Editing a nanobody against a LysR family regulator

A tryptophan, with its broad aromatic ring, sat on a helix of our target among leucines, threonines and acidic residues. The target was a LysR family transcriptional regulator from Burkholderiales, possibly just one domain of it, and the binder was a nanobody of 120 residues. All structures and binding outcomes here were computational estimates, and none was measured.

The target sequence was: MQATTASRASATRAASASHHDDDADLRAYNAVFSELGLRFRWHIETLHWLNSLEADCEKTRIALYLETCQPHLLNAYDADFLSQLIYSKKHEHCRCFMELNMR

The starting nanobody was: QVQLQESGGGLVQPGGSLRLSCTASESIFGIALMGWYRQISGKERELVARISRSGRLIDYSDSVKGRFTITRDNTKNTVYLQMNSLKRGDTAVYYCNANYREDYLFENIWGQGTQVTVSS

Numbering ran sequentially along each chain, without an antibody scheme. A script chose the edits, and each candidate was built on and compared with the best design so far, the reference. Edits were carried forward only when a candidate became the reference. The starting nanobody could not be placed reliably on the target, so its residues had no contacts we could trust.

We began with A32→W + N99→Y, which put aromatic rings into the binder loops CDR1 and CDR3. The candidate ranked worse. Its position remained uncertain, so contacts could not explain why.

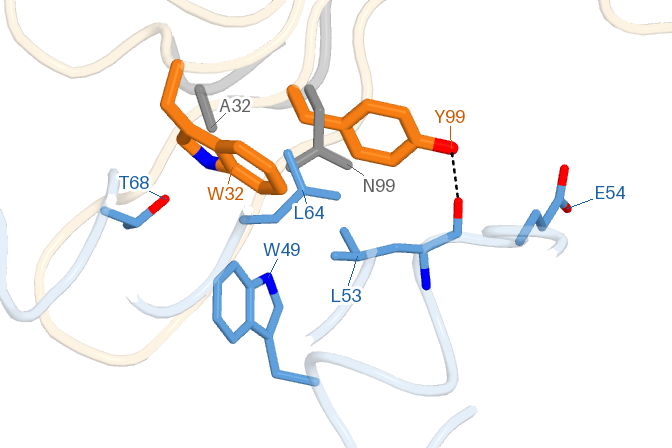
A32→W + N99→Y near target W49, L64 and T68, with the old binder overlaid on the new pose, old side chains in gray, new ones in orange and target residues in blue. The close-ups each come from a single predicted structure, whose polar contacts are dashed; some don't hold up in repeat predictions, and the text doesn't count them.

R53→P + S54→D + R56→F + Y104→H removed two arginines from CDR2, added an acid there and swapped a ring in CDR3. Computed binding went down, and no dependable pose emerged. A more negative loop may have suited this acidic target poorly.

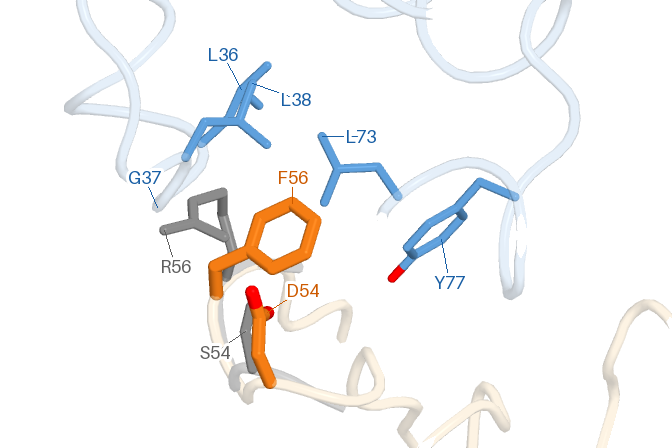
R56→F + S54→D near target L36, L38, L73 and Y77, with the old binder overlaid on the new pose.

G30→K + S52→P replaced a flexible glycine in CDR1 and a small serine in CDR2. The pair was predicted to be deleterious. Both edits restricted the backbone, but without a settled complex we could not tell whether that mattered.

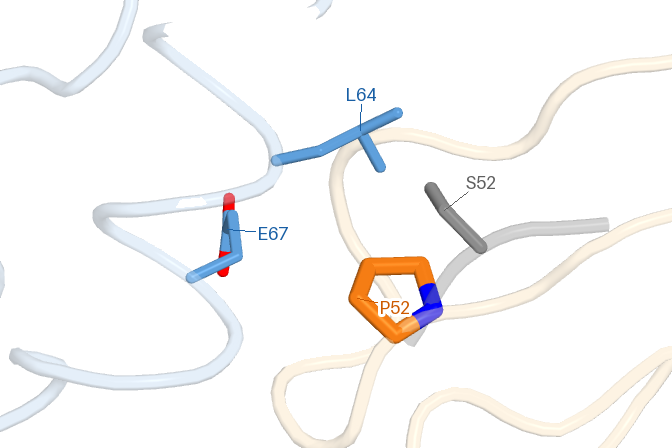
S52→P beside target L64 and E67.

Next came A32→I + R56→M, which made CDR1 and CDR2 more hydrophobic. This candidate was predicted to bind more weakly. The added nonpolar surface did not give it a definite place on the target.

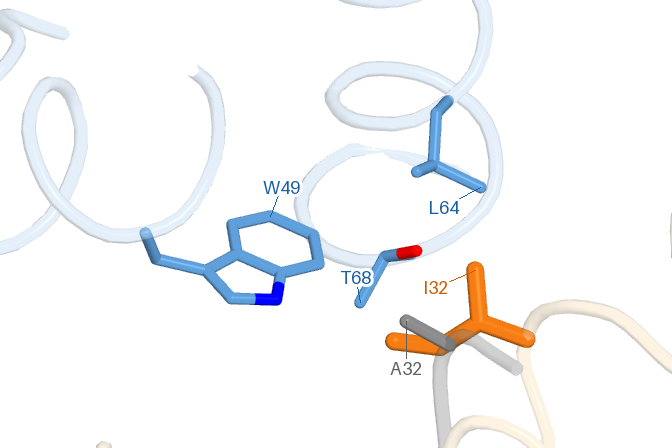
A32→I beside target W49, L64 and T68.

F29→S + N99→S + E102→P + L105→E removed hydrophobic side chains from CDR1 and CDR3 and moved an acid along CDR3. The result ranked worse, with no trustworthy interface from which to read a cause.

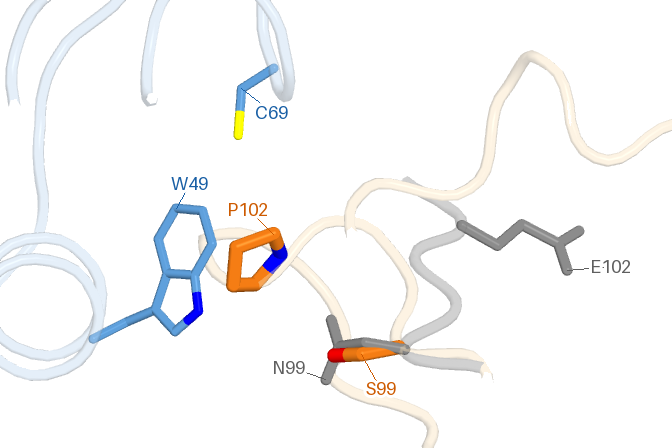
E102→P + N99→S near target W49 and C69, with the old binder overlaid on the new pose.

L33→V + R53→K + S54→R + Y104→N added positive charge to CDR2 and shrank a side chain in each of the other loops. Computed binding fell, and the placement stayed unresolved. Extra positive charge was apparently not enough in this combination.

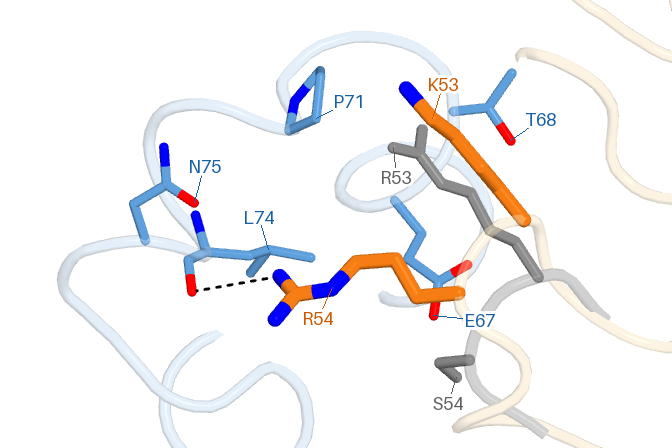
S54→R + R53→K near target E67, T68 and P71.

R53→N + Y104→S put small polar residues in place of large ones in CDR2 and CDR3. The combination was predicted to be neutral, and the starting design remained the reference. Binder N53 grazed target E67, while binder S104 found no lasting partner, which was consistent with so little change.

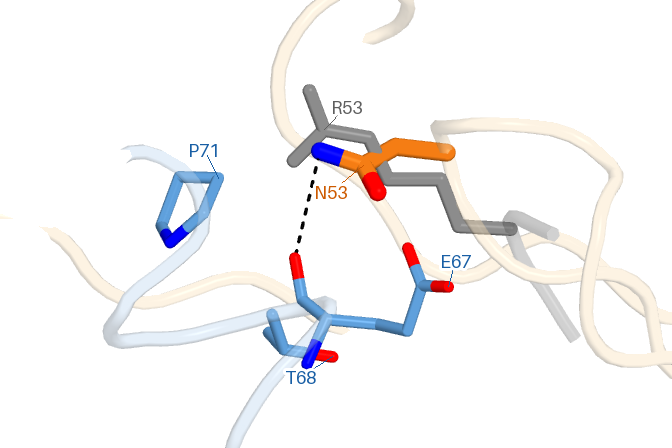
R53→N beside target E67, T68 and P71.

R50→T + L57→G + Y104→F + F106→I trimmed side chains in CDR2 and CDR3. The candidate ranked worse. It may have lost useful surface, though its pose was too doubtful to show that.

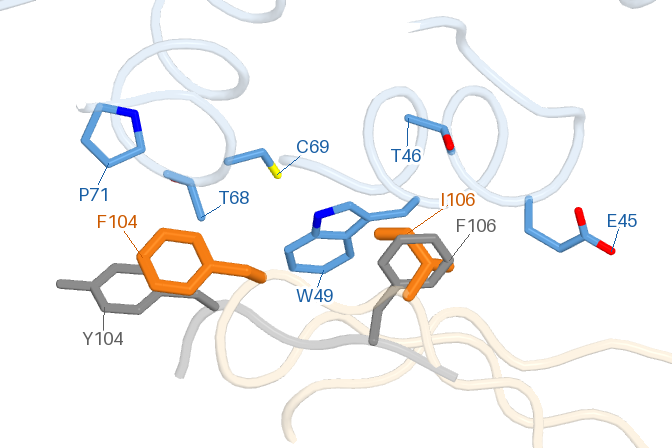
F106→I + Y104→F near target E45, T46, W49 and C69, with the old binder overlaid on the new pose.

G55→E + D103→G exchanged a glycine for an acid in CDR2 and an acid for a glycine in CDR3. Computed binding went up sharply, and this candidate became the reference. The nanobody now had a definite pose, with CDR3 against target W49 and CDR2 against target E67. Yet neither new residue made steady contact with the target, so their own contacts did not explain the gain. Glycine allows turns that other residues resist, and the edits may have reshaped the loops, but neither was tried alone.

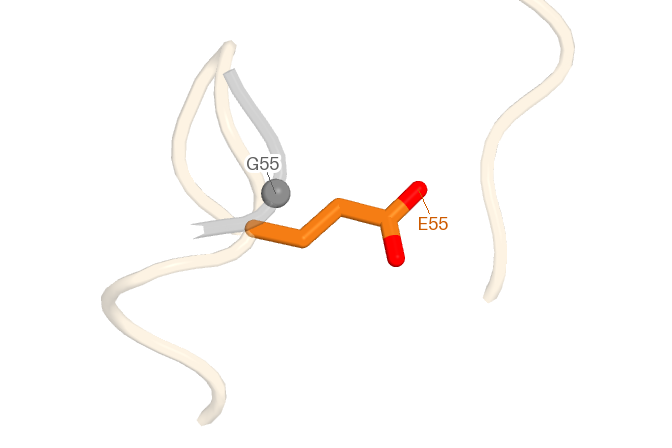
G55→E on the binder, with no target residue close enough to be drawn.

R50→Y + R56→P + R101→F + L105→N then changed four residues at that interface. Binder R50 had rested on target L53 and hydrogen-bonded to the backbone of target S52 and L53. Binder R56 had lain along target A63 and L64 and formed salt bridges with E67 and D80. Binder R101 had leaned on target C69 and bonded to its backbone, while binder L105 had brushed target E45. The candidate ranked far worse, and the pose became unreliable. Losing the salt bridges was a plausible cause, though any of the edits could have contributed.

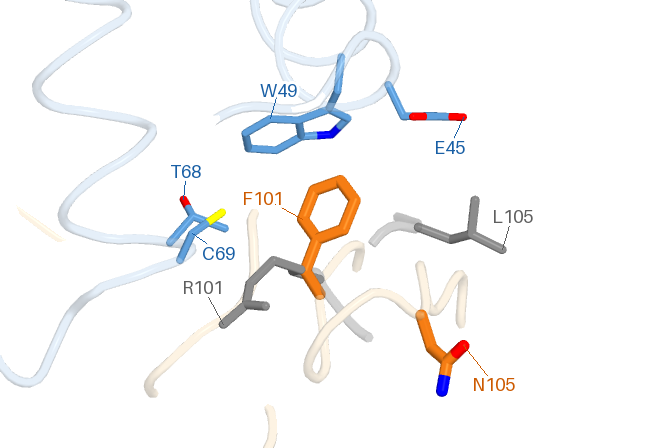
R101→F + L105→N near target E45, W49 and C69, with the variant overlaid on the reference pose.

In S54→D + F106→L, the binder's serine had hydrogen-bonded to target E67 through side chain and backbone, and its phenylalanine had nestled against target T46, W49 and C69. The pair was predicted to be strongly deleterious, leaving no dependable pose. An aspartate would probably repel E67, and leucine lacked a flat ring to set against the tryptophan. Either could have accounted for the drop.

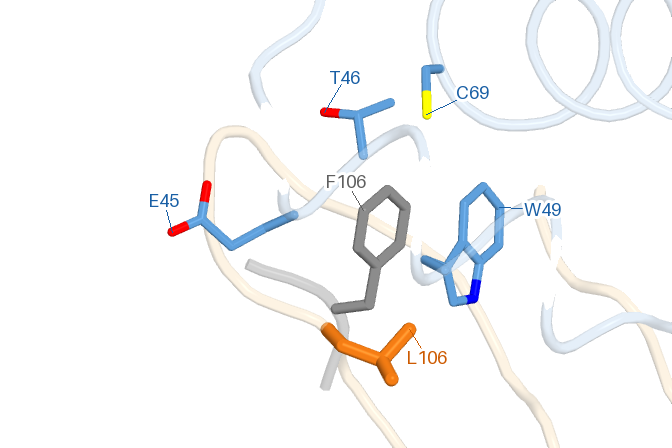
F106→L beside target E45, T46, W49 and C69.

N99→H + F106→Y altered that same phenylalanine along with binder N99, which had hydrogen-bonded to target W49. Computed binding dropped steeply, and the contacts could no longer be read. Histidine was bulkier than asparagine and tyrosine added a hydroxyl, so the space around W49 may have been too tight for one or both.

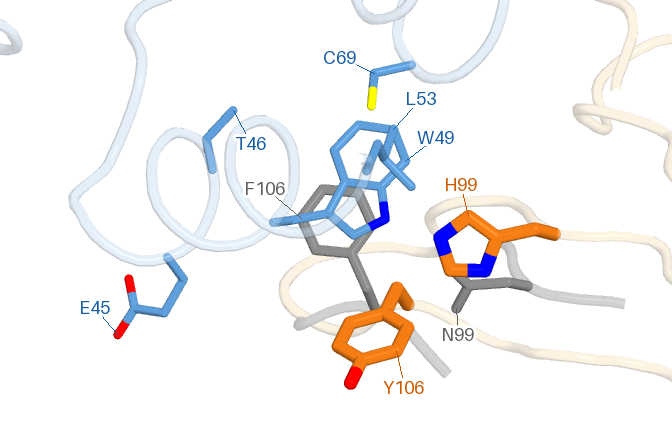
F106→Y + N99→H near target T46, W49, L53 and C69.

F29→L + N99→I changed a CDR1 residue with no regular target contact and, again, the asparagine bonded to target W49. This candidate was predicted to bind much more weakly, and its placement was uncertain. Isoleucine could not make that hydrogen bond, but binder F29 might also have supported its own loop, and the effects could not be separated.

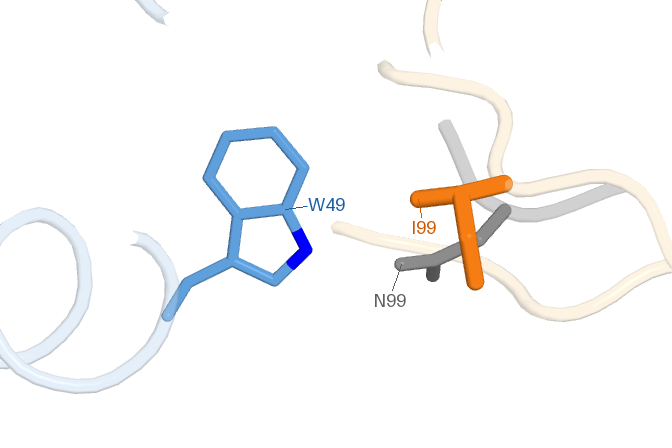
N99→I beside target W49, with the variant overlaid on the reference pose.

L57→I + F106→Y involved the binder leucine that lay against target L53 and L64, and the ring beside target T46, W49 and C69. It ranked far worse and had no reliable pose. Both candidates carrying Y106 had now fared badly, which suggested that the hydroxyl fitted poorly, although it always came with another edit.

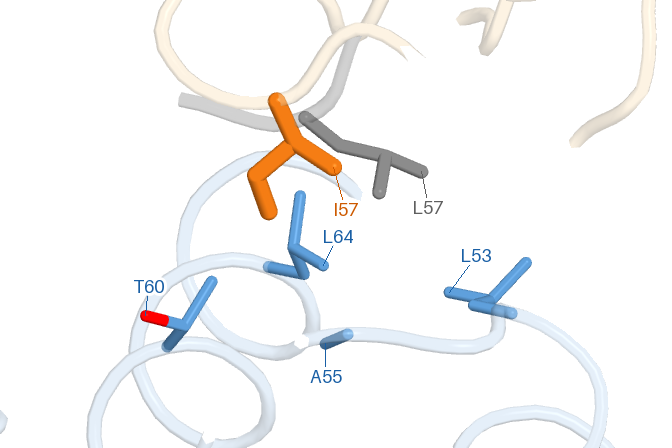
L57→I beside target L53, A55, T60 and L64, with the variant overlaid on the reference pose.

R101→N + E107→R acted on CDR3, where the arginine had touched target C69 and bonded to its backbone, and the glutamate had lacked a steady partner. The candidate was predicted to bind more tightly and became the reference. Binder N101 still rested against C69 without the hydrogen bond, so that bond seemed dispensable. Binder R107 made no stable contact. The net gain in positive charge may have helped near an acidic surface, but the contacts themselves offered no explanation.

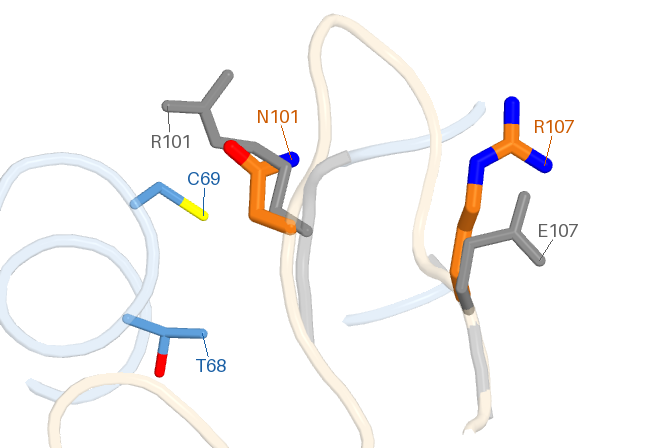
R101→N + E107→R, with target T68 and C69 drawn.

L57→V + N99→I + Y100→K + N108→D followed. Binder L57 had lain against target L53 and L64, binder N99 had bonded to target W49, and the other two had made no consistent contact. The set was predicted to be beneficial and was carried forward as the reference. The pose shifted, bringing binder V57 against target D56, while binder K100 and D108 still had no steady partners. Binder I99, A32 and L33 all settled against target W49, with A32 also reaching target T68. In exchange, binder R50 lost its bond to target S52 and most of its contact with L53, and binder R56 left target L64.

Fuller nonpolar cover of the tryptophan probably outweighed those losses. However, N99→I had also appeared in a candidate that ranked far worse, so its value may have depended on the accompanying edits and the shifted pose.

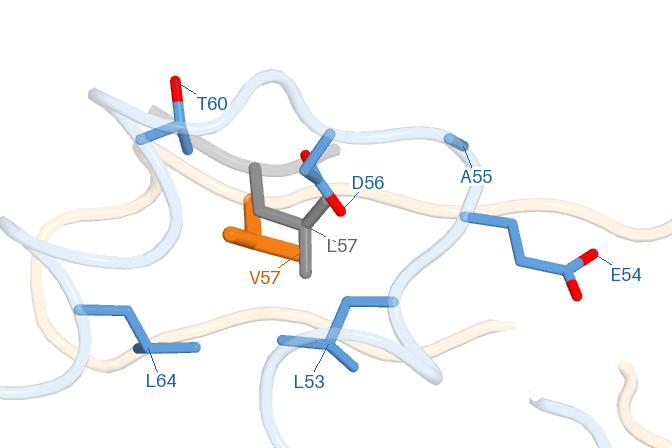
L57→V beside target L53, D56, T60 and L64.

In A32→R + R50→T + R56→S + D108→G, binder A32 had sat against target W49 and T68, binder R50 had only skimmed target L53, and binder D108 had lacked a partner. Binder R56 had stretched over target T60 and A63 and paired with E67 and D80. Computed binding went far down, and the pose was no longer credible. An arginine at 32 probably crowded the tryptophan, while serine at 56 could not form the salt bridges.

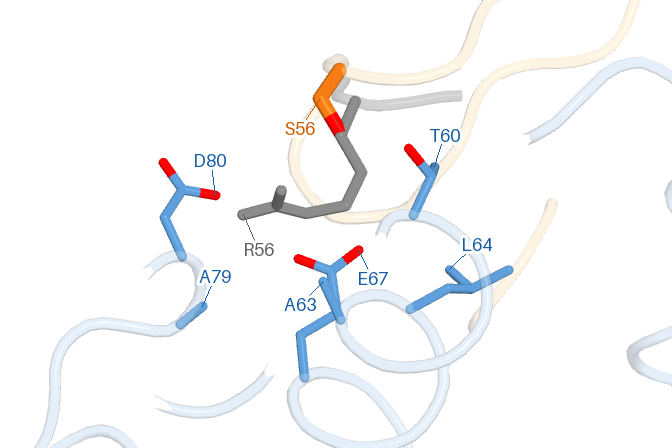
R56→S near target T60, A63, E67 and D80, with the variant overlaid on the reference pose.

S52→G + R107→K changed a binder serine that lightly touched target L64 and E67, and an arginine with no steady contact. The candidate ranked far worse and could not be placed reliably. Such faint contacts did not explain so large a fall, though glycine may have loosened CDR2.

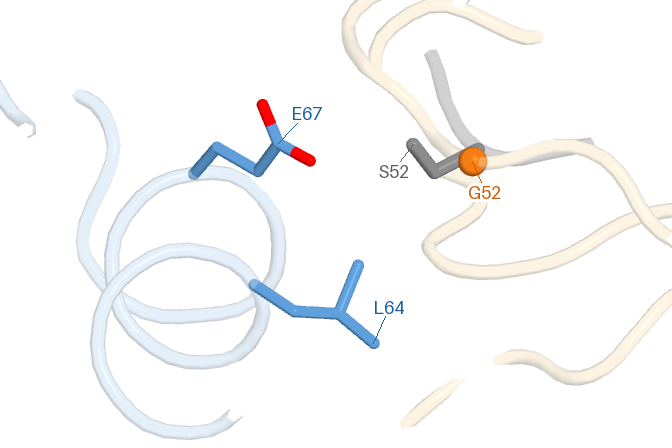
S52→G beside target L64 and E67, with the variant overlaid on the reference pose.

The best design overall carried G55→E + D103→G, then R101→N + E107→R, then L57→V + N99→I + Y100→K + N108→D. It ranked far better than the start, and its interface was predicted with confidence.

Its sequence was: QVQLQESGGGLVQPGGSLRLSCTASESIFGIALMGWYRQISGKERELVARISRSERVIDYSDSVKGRFTITRDNTKNTVYLQMNSLKRGDTAVYYCNAIKNEGYLFRDIWGQGTQVTVSS

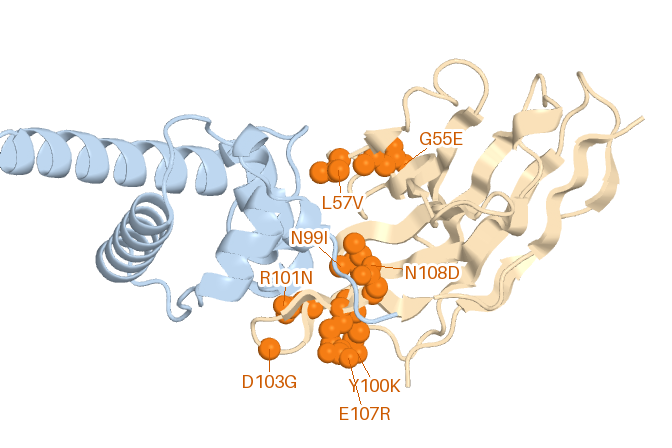
The whole final complex, with the target in pale blue, the binder in pale orange and side chains that differ from the start as orange spheres.

What the predictions favored, above all, was nonpolar cover for target W49. That came from a small alanine at binder 32, leucine at 33, isoleucine at 99 in the shifted pose, and phenylalanine at 106, which also met target T46 and C69. Around them, binder Y104 lay against target H43 and E45 and bonded through its backbone to T46, binder L105 rested on E45, and a compact N101 sufficed at C69.

The predictions also favored complementing the target's acids, with arginine at binder 56 for E67 and D80, and serine at 54 as a hydrogen-bond partner for E67. Binder V57 touched target D56, while binder D59 sat near that same acid, a possible repulsion that was never tested.

They disfavored candidates with bulk at binder 32, aspartate at 54, or any tested replacement of R56 or F106, although these edits always came in groups. They also suggested care with residues making little or no contact, since the largest computed gain came with E55 and G103, neither of which steadily touched the target.